The target is a bacterial PIN domain-containing protein.

Target sequence: MKTVFADSFYFFALLNDRDPAHPRALEFLQSYRGRLLTTGWILTEVADGLANPVNRNSFLTTFNLLKSEPNVTIVECSAVLQEVGIDLYRERPDKHWSLTDCISFVVMQREGIFEALTGDKHFEQAGFVALLK

Starting binder sequence: KMTKKEMIKEIIKALEEAKKYLEELEEEFRKSDDDDDSDEEMRQFINFIIILVIYMILRLEDMLEEEEQ

Predicted starting complex, target first:
Amino acid sequence: MKTVFADSFYFFALLNDRDPAHPRALEFLQSYRGRLLTTGWILTEVADGLANPVNRNSFLTTFNLLKSEPNVTIVECSAVLQEVGIDLYRERPDKHWSLTDCISFVVMQREGIFEALTGDKHFEQAGFVALLK
Amino acid sequence: KMTKKEMIKEIIKALEEAKKYLEELEEEFRKSDDDDDSDEEMRQFINFIIILVIYMILRLEDMLEEEEQ
């Protein structure tokens, strides 16, 4: 069964109907039946983007649904993954990749995942498919 | 007396109808020319509820597939 990586881009696009990518994110939600993988760092970015008290329940509900979903994997934050992500970050000063991007790329590589729910060109630069572009 | 399968199908119908009305209600809050932040907050909440309804329908459809196996 196929697994795709969920970037923070996907969650922001899904939860904000004014996002230009909202229709495509919603279509993916309705049509995709495979596995989804994301990380604690991605969910931290999403939580931080929804920190306004009026949006906080939307994040908490989404988080609980993701945790309960048998086809969703949330890779836990670890010092080991952070260090490997930092190694990639250090190796590519020629790129505008965030540390979170680098951790995502390391996770995707290790899990054999080639497609990400993102519109971010950084994923393409790293050799992955950006499904929301 | 309804079977589990029949009950799931009726719940899906009800959720699809509710989704239709939620979409209409969201559009009414969008059309408001009032710059009140509470109208935008309500519209965003309605949109989130629509997403939850979509998710519930998807999970119920998965349950129908399990009942058929």

All structures and outcomes described here are computed predictions that have not been tested experimentally.

The first variant changes the starting binder from N to K at position 47 and from F to N at position 48, and its predicted affinity is lower. In the starting design, both residues lie on the second helix, where N47 rests against target D17 and F48 covers target L15, S58 and T61. Neither replacement can be placed reliably, so the new contacts are unknown and the loss cannot be assigned to either substitution. The starting design remains the template, the best design so far and the basis for the next variant.

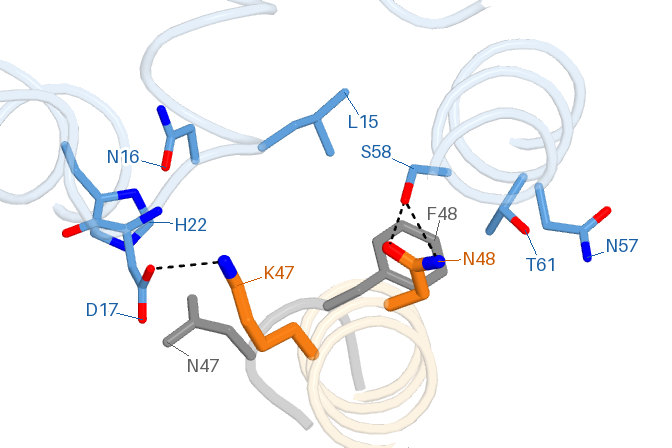
N to K at position 47 and F to N at position 48, with old side chains gray, new ones orange and target residues, including L15, D17, S58 and T61, blue. These views use one predicted model apiece and draw its polar contacts as dashes; the discussion ignores those that don't recur across predictions.

Substituting E to V at position 41 and Y to E at position 55 leaves predicted affinity about the same. Binder position 41 loses its contact with target V54. E55 still touches target L65, but puts a negative charge near target E69, to which the tyrosine made a hydrogen bond. New hydrogen bonds from binder K19 and R59 may compensate. The template is unchanged.

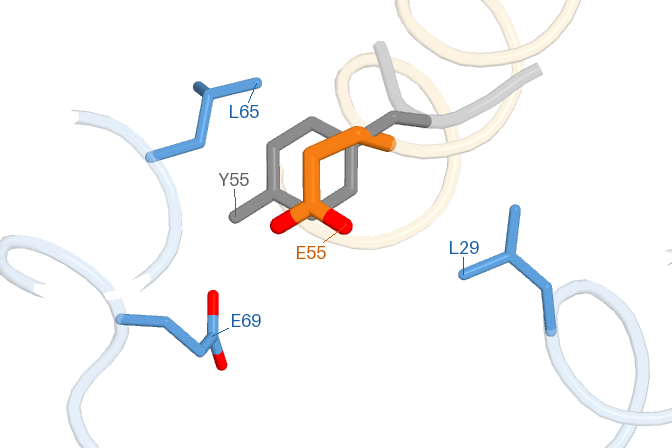
Y to E at position 55, with target L29, L65 and E69.

A variant with L to R at position 52 scores level with the template. The leucine only grazes target T61 and L65, and the arginine only grazes L65, which suggests a peripheral site with room for a charge. Contacts elsewhere are both gained and lost, and the substitution is not kept.

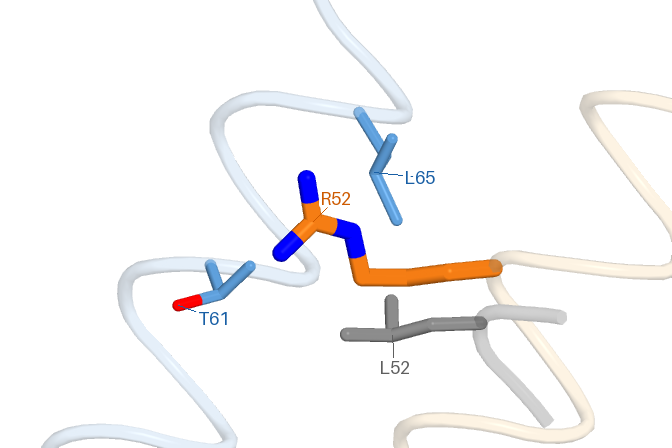
L to R at position 52, beside target T61 and L65.

With I to H at position 54 and L to S at position 58, predicted affinity is essentially unchanged. The original side chains both lie against target L29 and Q30, with I54 also reaching target L26. Their replacements give up L29 but form hydrogen bonds, H54 to target Q30 and S58 to target R33 and the Q30 backbone. Polar contacts seem to offset the lost nonpolar packing, and the template stays as it is.

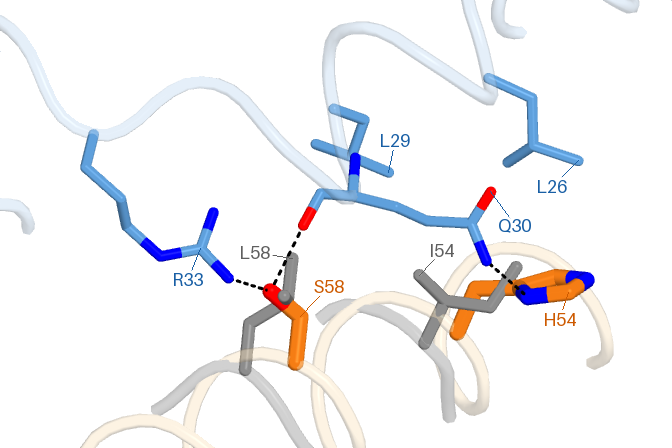
I to H at position 54 and L to S at position 58, with target L26, L29, Q30 and R33.

The combination of E to L at position 26 and L to G at position 58 scores above the template. On the binder's first helix, E26 holds a negative charge near target D17, whereas leucine packs against that residue without repulsion. G58 gives up the contacts with target L29 and Q30 and only brushes target R33. Salt bridges also appear from binder D33 to target R18 and from binder D62 to target R33. Charge relief is a plausible cause, although neither substitution is tested alone. Both enter the template.

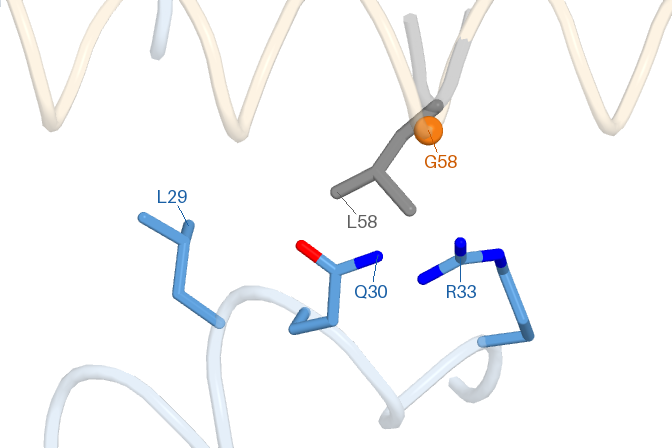
L to G at position 58, with target L29, Q30 and R33.

Changing R to Q at position 30 and R to S at position 43 lowers predicted affinity. Both binder arginines form salt bridges with target D17. The glutamine offers a hydrogen bond instead, while the short serine scarcely reaches D17 and loses the packing against target R18. Removing both positive charges around the aspartate probably accounts for the decline, and the arginines are retained.

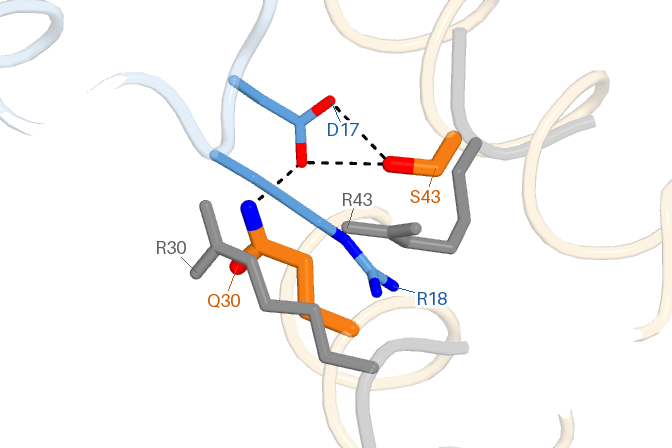
R to Q at position 30 and R to S at position 43, with target D17 and R18.

Next, L to Y at position 26 with E to I at position 41 scores below the template. Binder Y26 keeps contact with target D17 and adds a hydrogen bond to it, but I41 has no lasting contact with target V54. Binder D33 loses its salt bridge to target R18, and binder N47 its hydrogen bond to the target L15 backbone. These losses may outweigh the added bonding, and neither substitution is adopted.

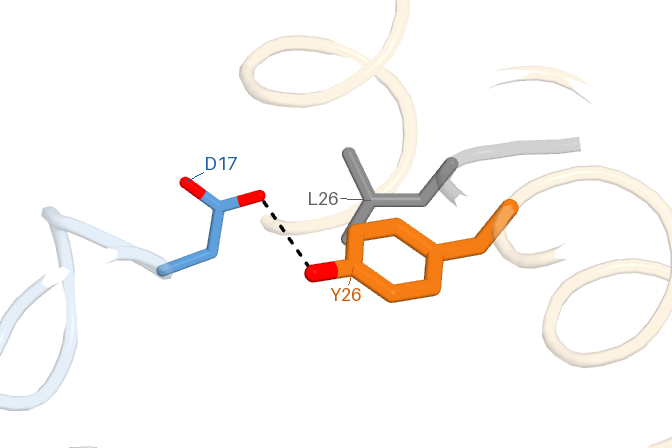
L to Y at position 26, beside target D17.

For K to R at position 19 together with I to T at position 54, predicted affinity is higher. Binder K19, on the first helix, has no stable partner, whereas arginine hydrogen-bonds to target Q30. T54 keeps the contacts with target L29 and Q30 and adds target L26. Binder I57 and E61 also engage Q30, so the pair may allow a closer fit around this glutamine. This variant becomes the template.

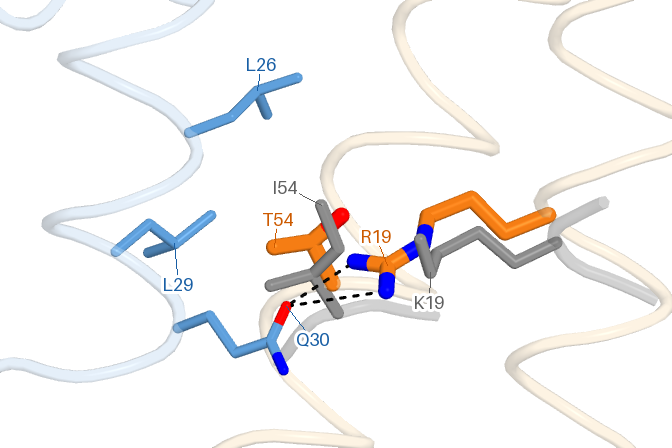
K to R at position 19 and I to T at position 54, with target L26, L29 and Q30.

A variant carrying E to Y at position 41 and T to L at position 54 scores below the new template and is set aside. Y41 preserves contact with target V54, but L54 touches only target Q30, losing target L26 and L29. The hydrogen bond from binder R19 to Q30 also disappears. Leucine's shape may suit this site less well than threonine's, although the effect of Y41 cannot be separated.

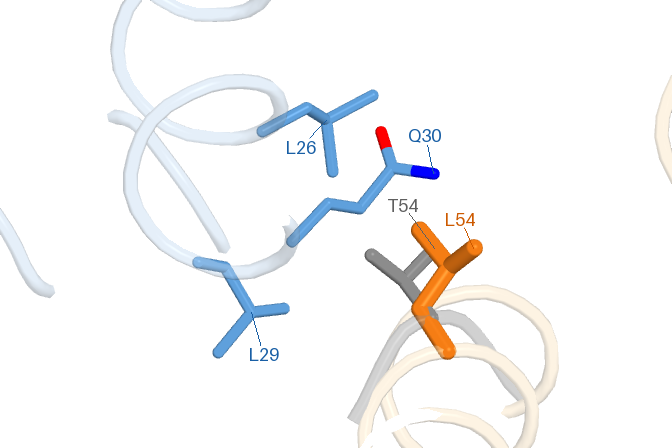
T to L at position 54, with target L26, L29 and Q30.

After substitution of N to R at position 47 and E to S at position 65, predicted affinity is far lower. In the template, binder N47 hydrogen-bonds to target H22 and the backbone of target L14 and L15, while resting against target D17. Arginine replaces this network with a salt bridge to D17, and binder R43 loses its own bridge there. S65 also gives up a salt bridge to target R33. The compact asparagine amide probably provides a geometry that arginine cannot, though both substitutions may contribute. Neither is kept.

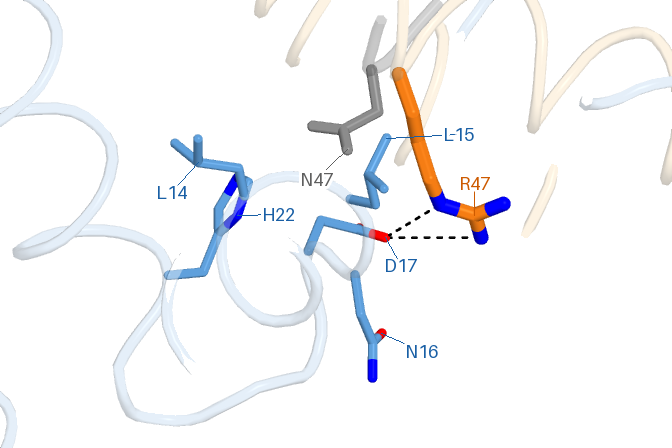
N to R at position 47, with target L14, L15, N16, D17 and H22.

Pairing R to H at position 30 with L to I at position 52 makes little difference to predicted affinity. Binder H30 exchanges the salt bridge to target D17 for hydrogen bonds to target D17 and R18 and packing against R18. These may make up for the contacts that binder R43 loses with the same residues. I52 stays at the margin, just reaching target L65, and the template is unchanged.

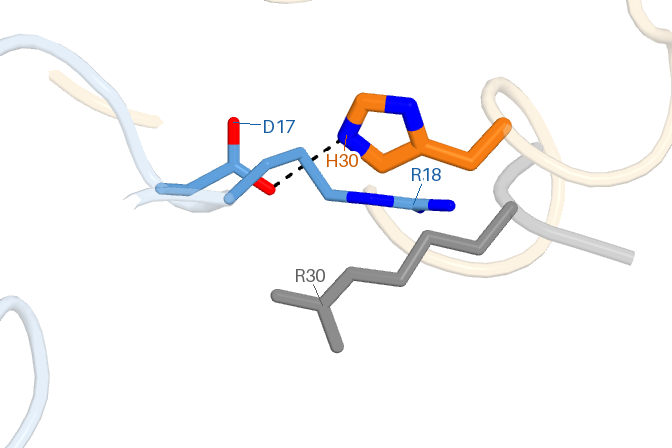
R to H at position 30, with target D17 and R18.

With E to D at position 41 and Y to L at position 55, the binder scores far below the template. Y55 spans target L29, L65 and E69 and hydrogen-bonds to E69, whereas leucine reaches only L29. The shorter D41 hardly meets target V54, and binder R19, N47 and T54 lose contacts as well. Loss of the tyrosine's reach may matter, but the pair is not separated, and glutamate at position 55 is tolerated in an earlier variant. Both substitutions are discarded.

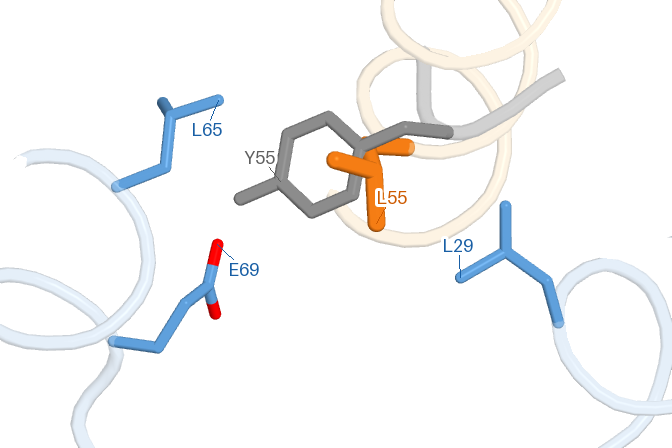
Y to L at position 55, with target L29, L65 and E69.

The variant with F to V at position 48 and E to Q at position 61 scores about even with the template. V48 keeps target S58 and T61 but loses target L15, while Q61 keeps the hydrogen bond to target Q30 but loses the salt bridge to target R33. In possible compensation, binder L52 settles against target T61 and L65, and binder Q44 bonds to target S58. The pair is not carried forward.

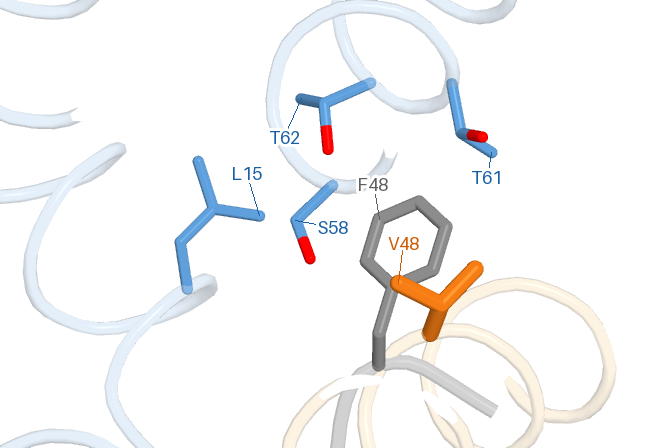
F to V at position 48, with target L15, S58, T61 and T62.

A single substitution, I to V at position 51, gives higher predicted affinity. The isoleucine contacts target L14 and L15, and the valine only L14, so the contacts do not explain the gain. A slightly smaller nonpolar side chain may simply sit more comfortably here. V51 joins the template.

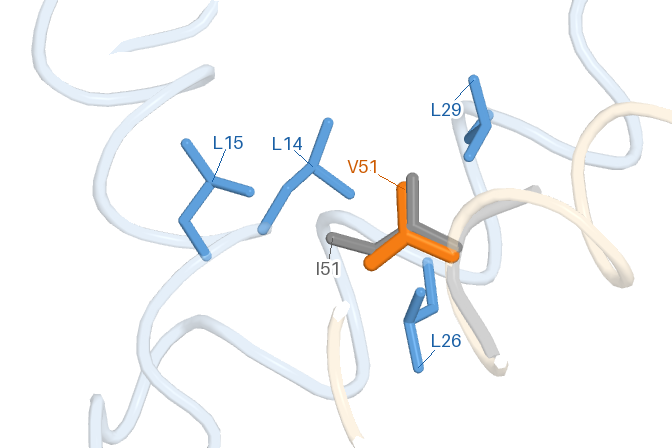
I to V at position 51, with target L14, L15, L26 and L29.

Introducing E to N at position 41 and D to Q at position 62 yields a variant that scores above the template. Both amides preserve the packing of the acids they replace, N41 against target V54 and Q62 against target R33, although the salt bridge from position 62 is lost. Binder Q44 gains a hydrogen bond to target N55. That bond or the reduced negative charge may help, and both substitutions are kept.

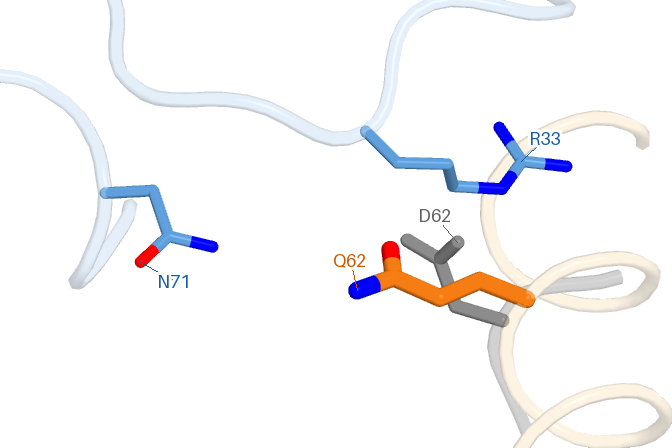
D to Q at position 62, with target R33 and N71.

For S to K at position 38 and R to K at position 59, predicted affinity is about the same. Binder position 38 has no persistent target contact with either side chain, and K59 maintains the salt bridge to target E69, suggesting that either positive residue serves. The backbone of binder G58 gains a hydrogen bond to target R33, but the template stands.

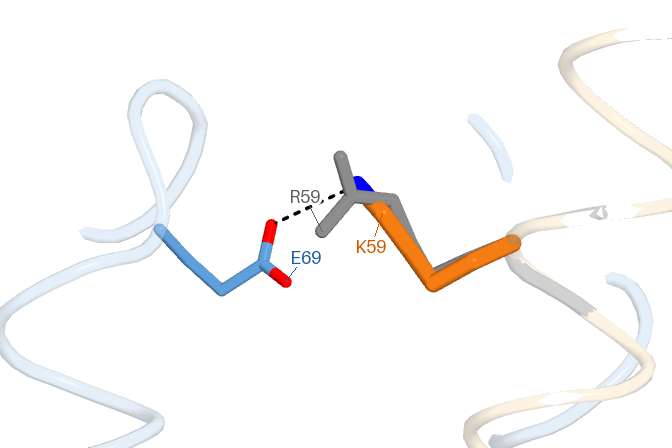
R to K at position 59, beside target E69.

The best design overall is this last template, which carries R19, L26, N41, V51, T54, G58 and Q62. It scores far above the starting design, and its interface is predicted with confidence.

Final binder sequence: KMTKKEMIKEIIKALEEARKYLEELLEEFRKSDDDDDSDENMRQFINFIIVLVTYMIGRLEQMLEEEEQ

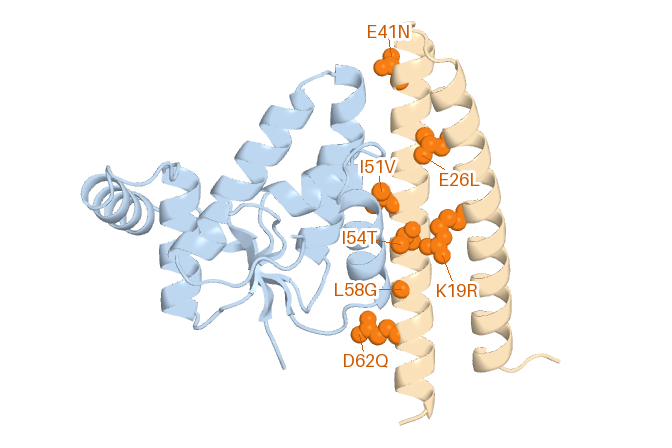
The final complex, with the target pale blue, the binder pale orange and side chains that differ from the start shown as orange spheres.

The predictions favor a binder whose second helix carries most of the interface, with support from the first. Around target D17, they favor arginines at binder positions 30 and 43, though histidine is tolerated at 30, and leucine in place of an acid at 26. Asparagine at position 47 bonds to target H22 and the nearby backbone. Along the target's leucine-rich surface, the preferred binder residues are a nonpolar side chain at 48, a small valine at 51, a compact threonine at 54 and a far-reaching tyrosine at 55, while 58 needs no bulk. Toward the edges, binder R19 and E61 hydrogen-bond to target Q30, binder E61 and E65 pair with target R33, a positive residue at 59 meets target E69, and neutral amides suit 41 and 62.

The predictions disfavor variants with a long positive side chain at binder position 47, loss of both arginines near target D17, tyrosine at 26, or leucine at 54 or 55. Only the gain from valine at position 51 is isolated, so the other preferences remain inferences from paired substitutions and modelled contacts.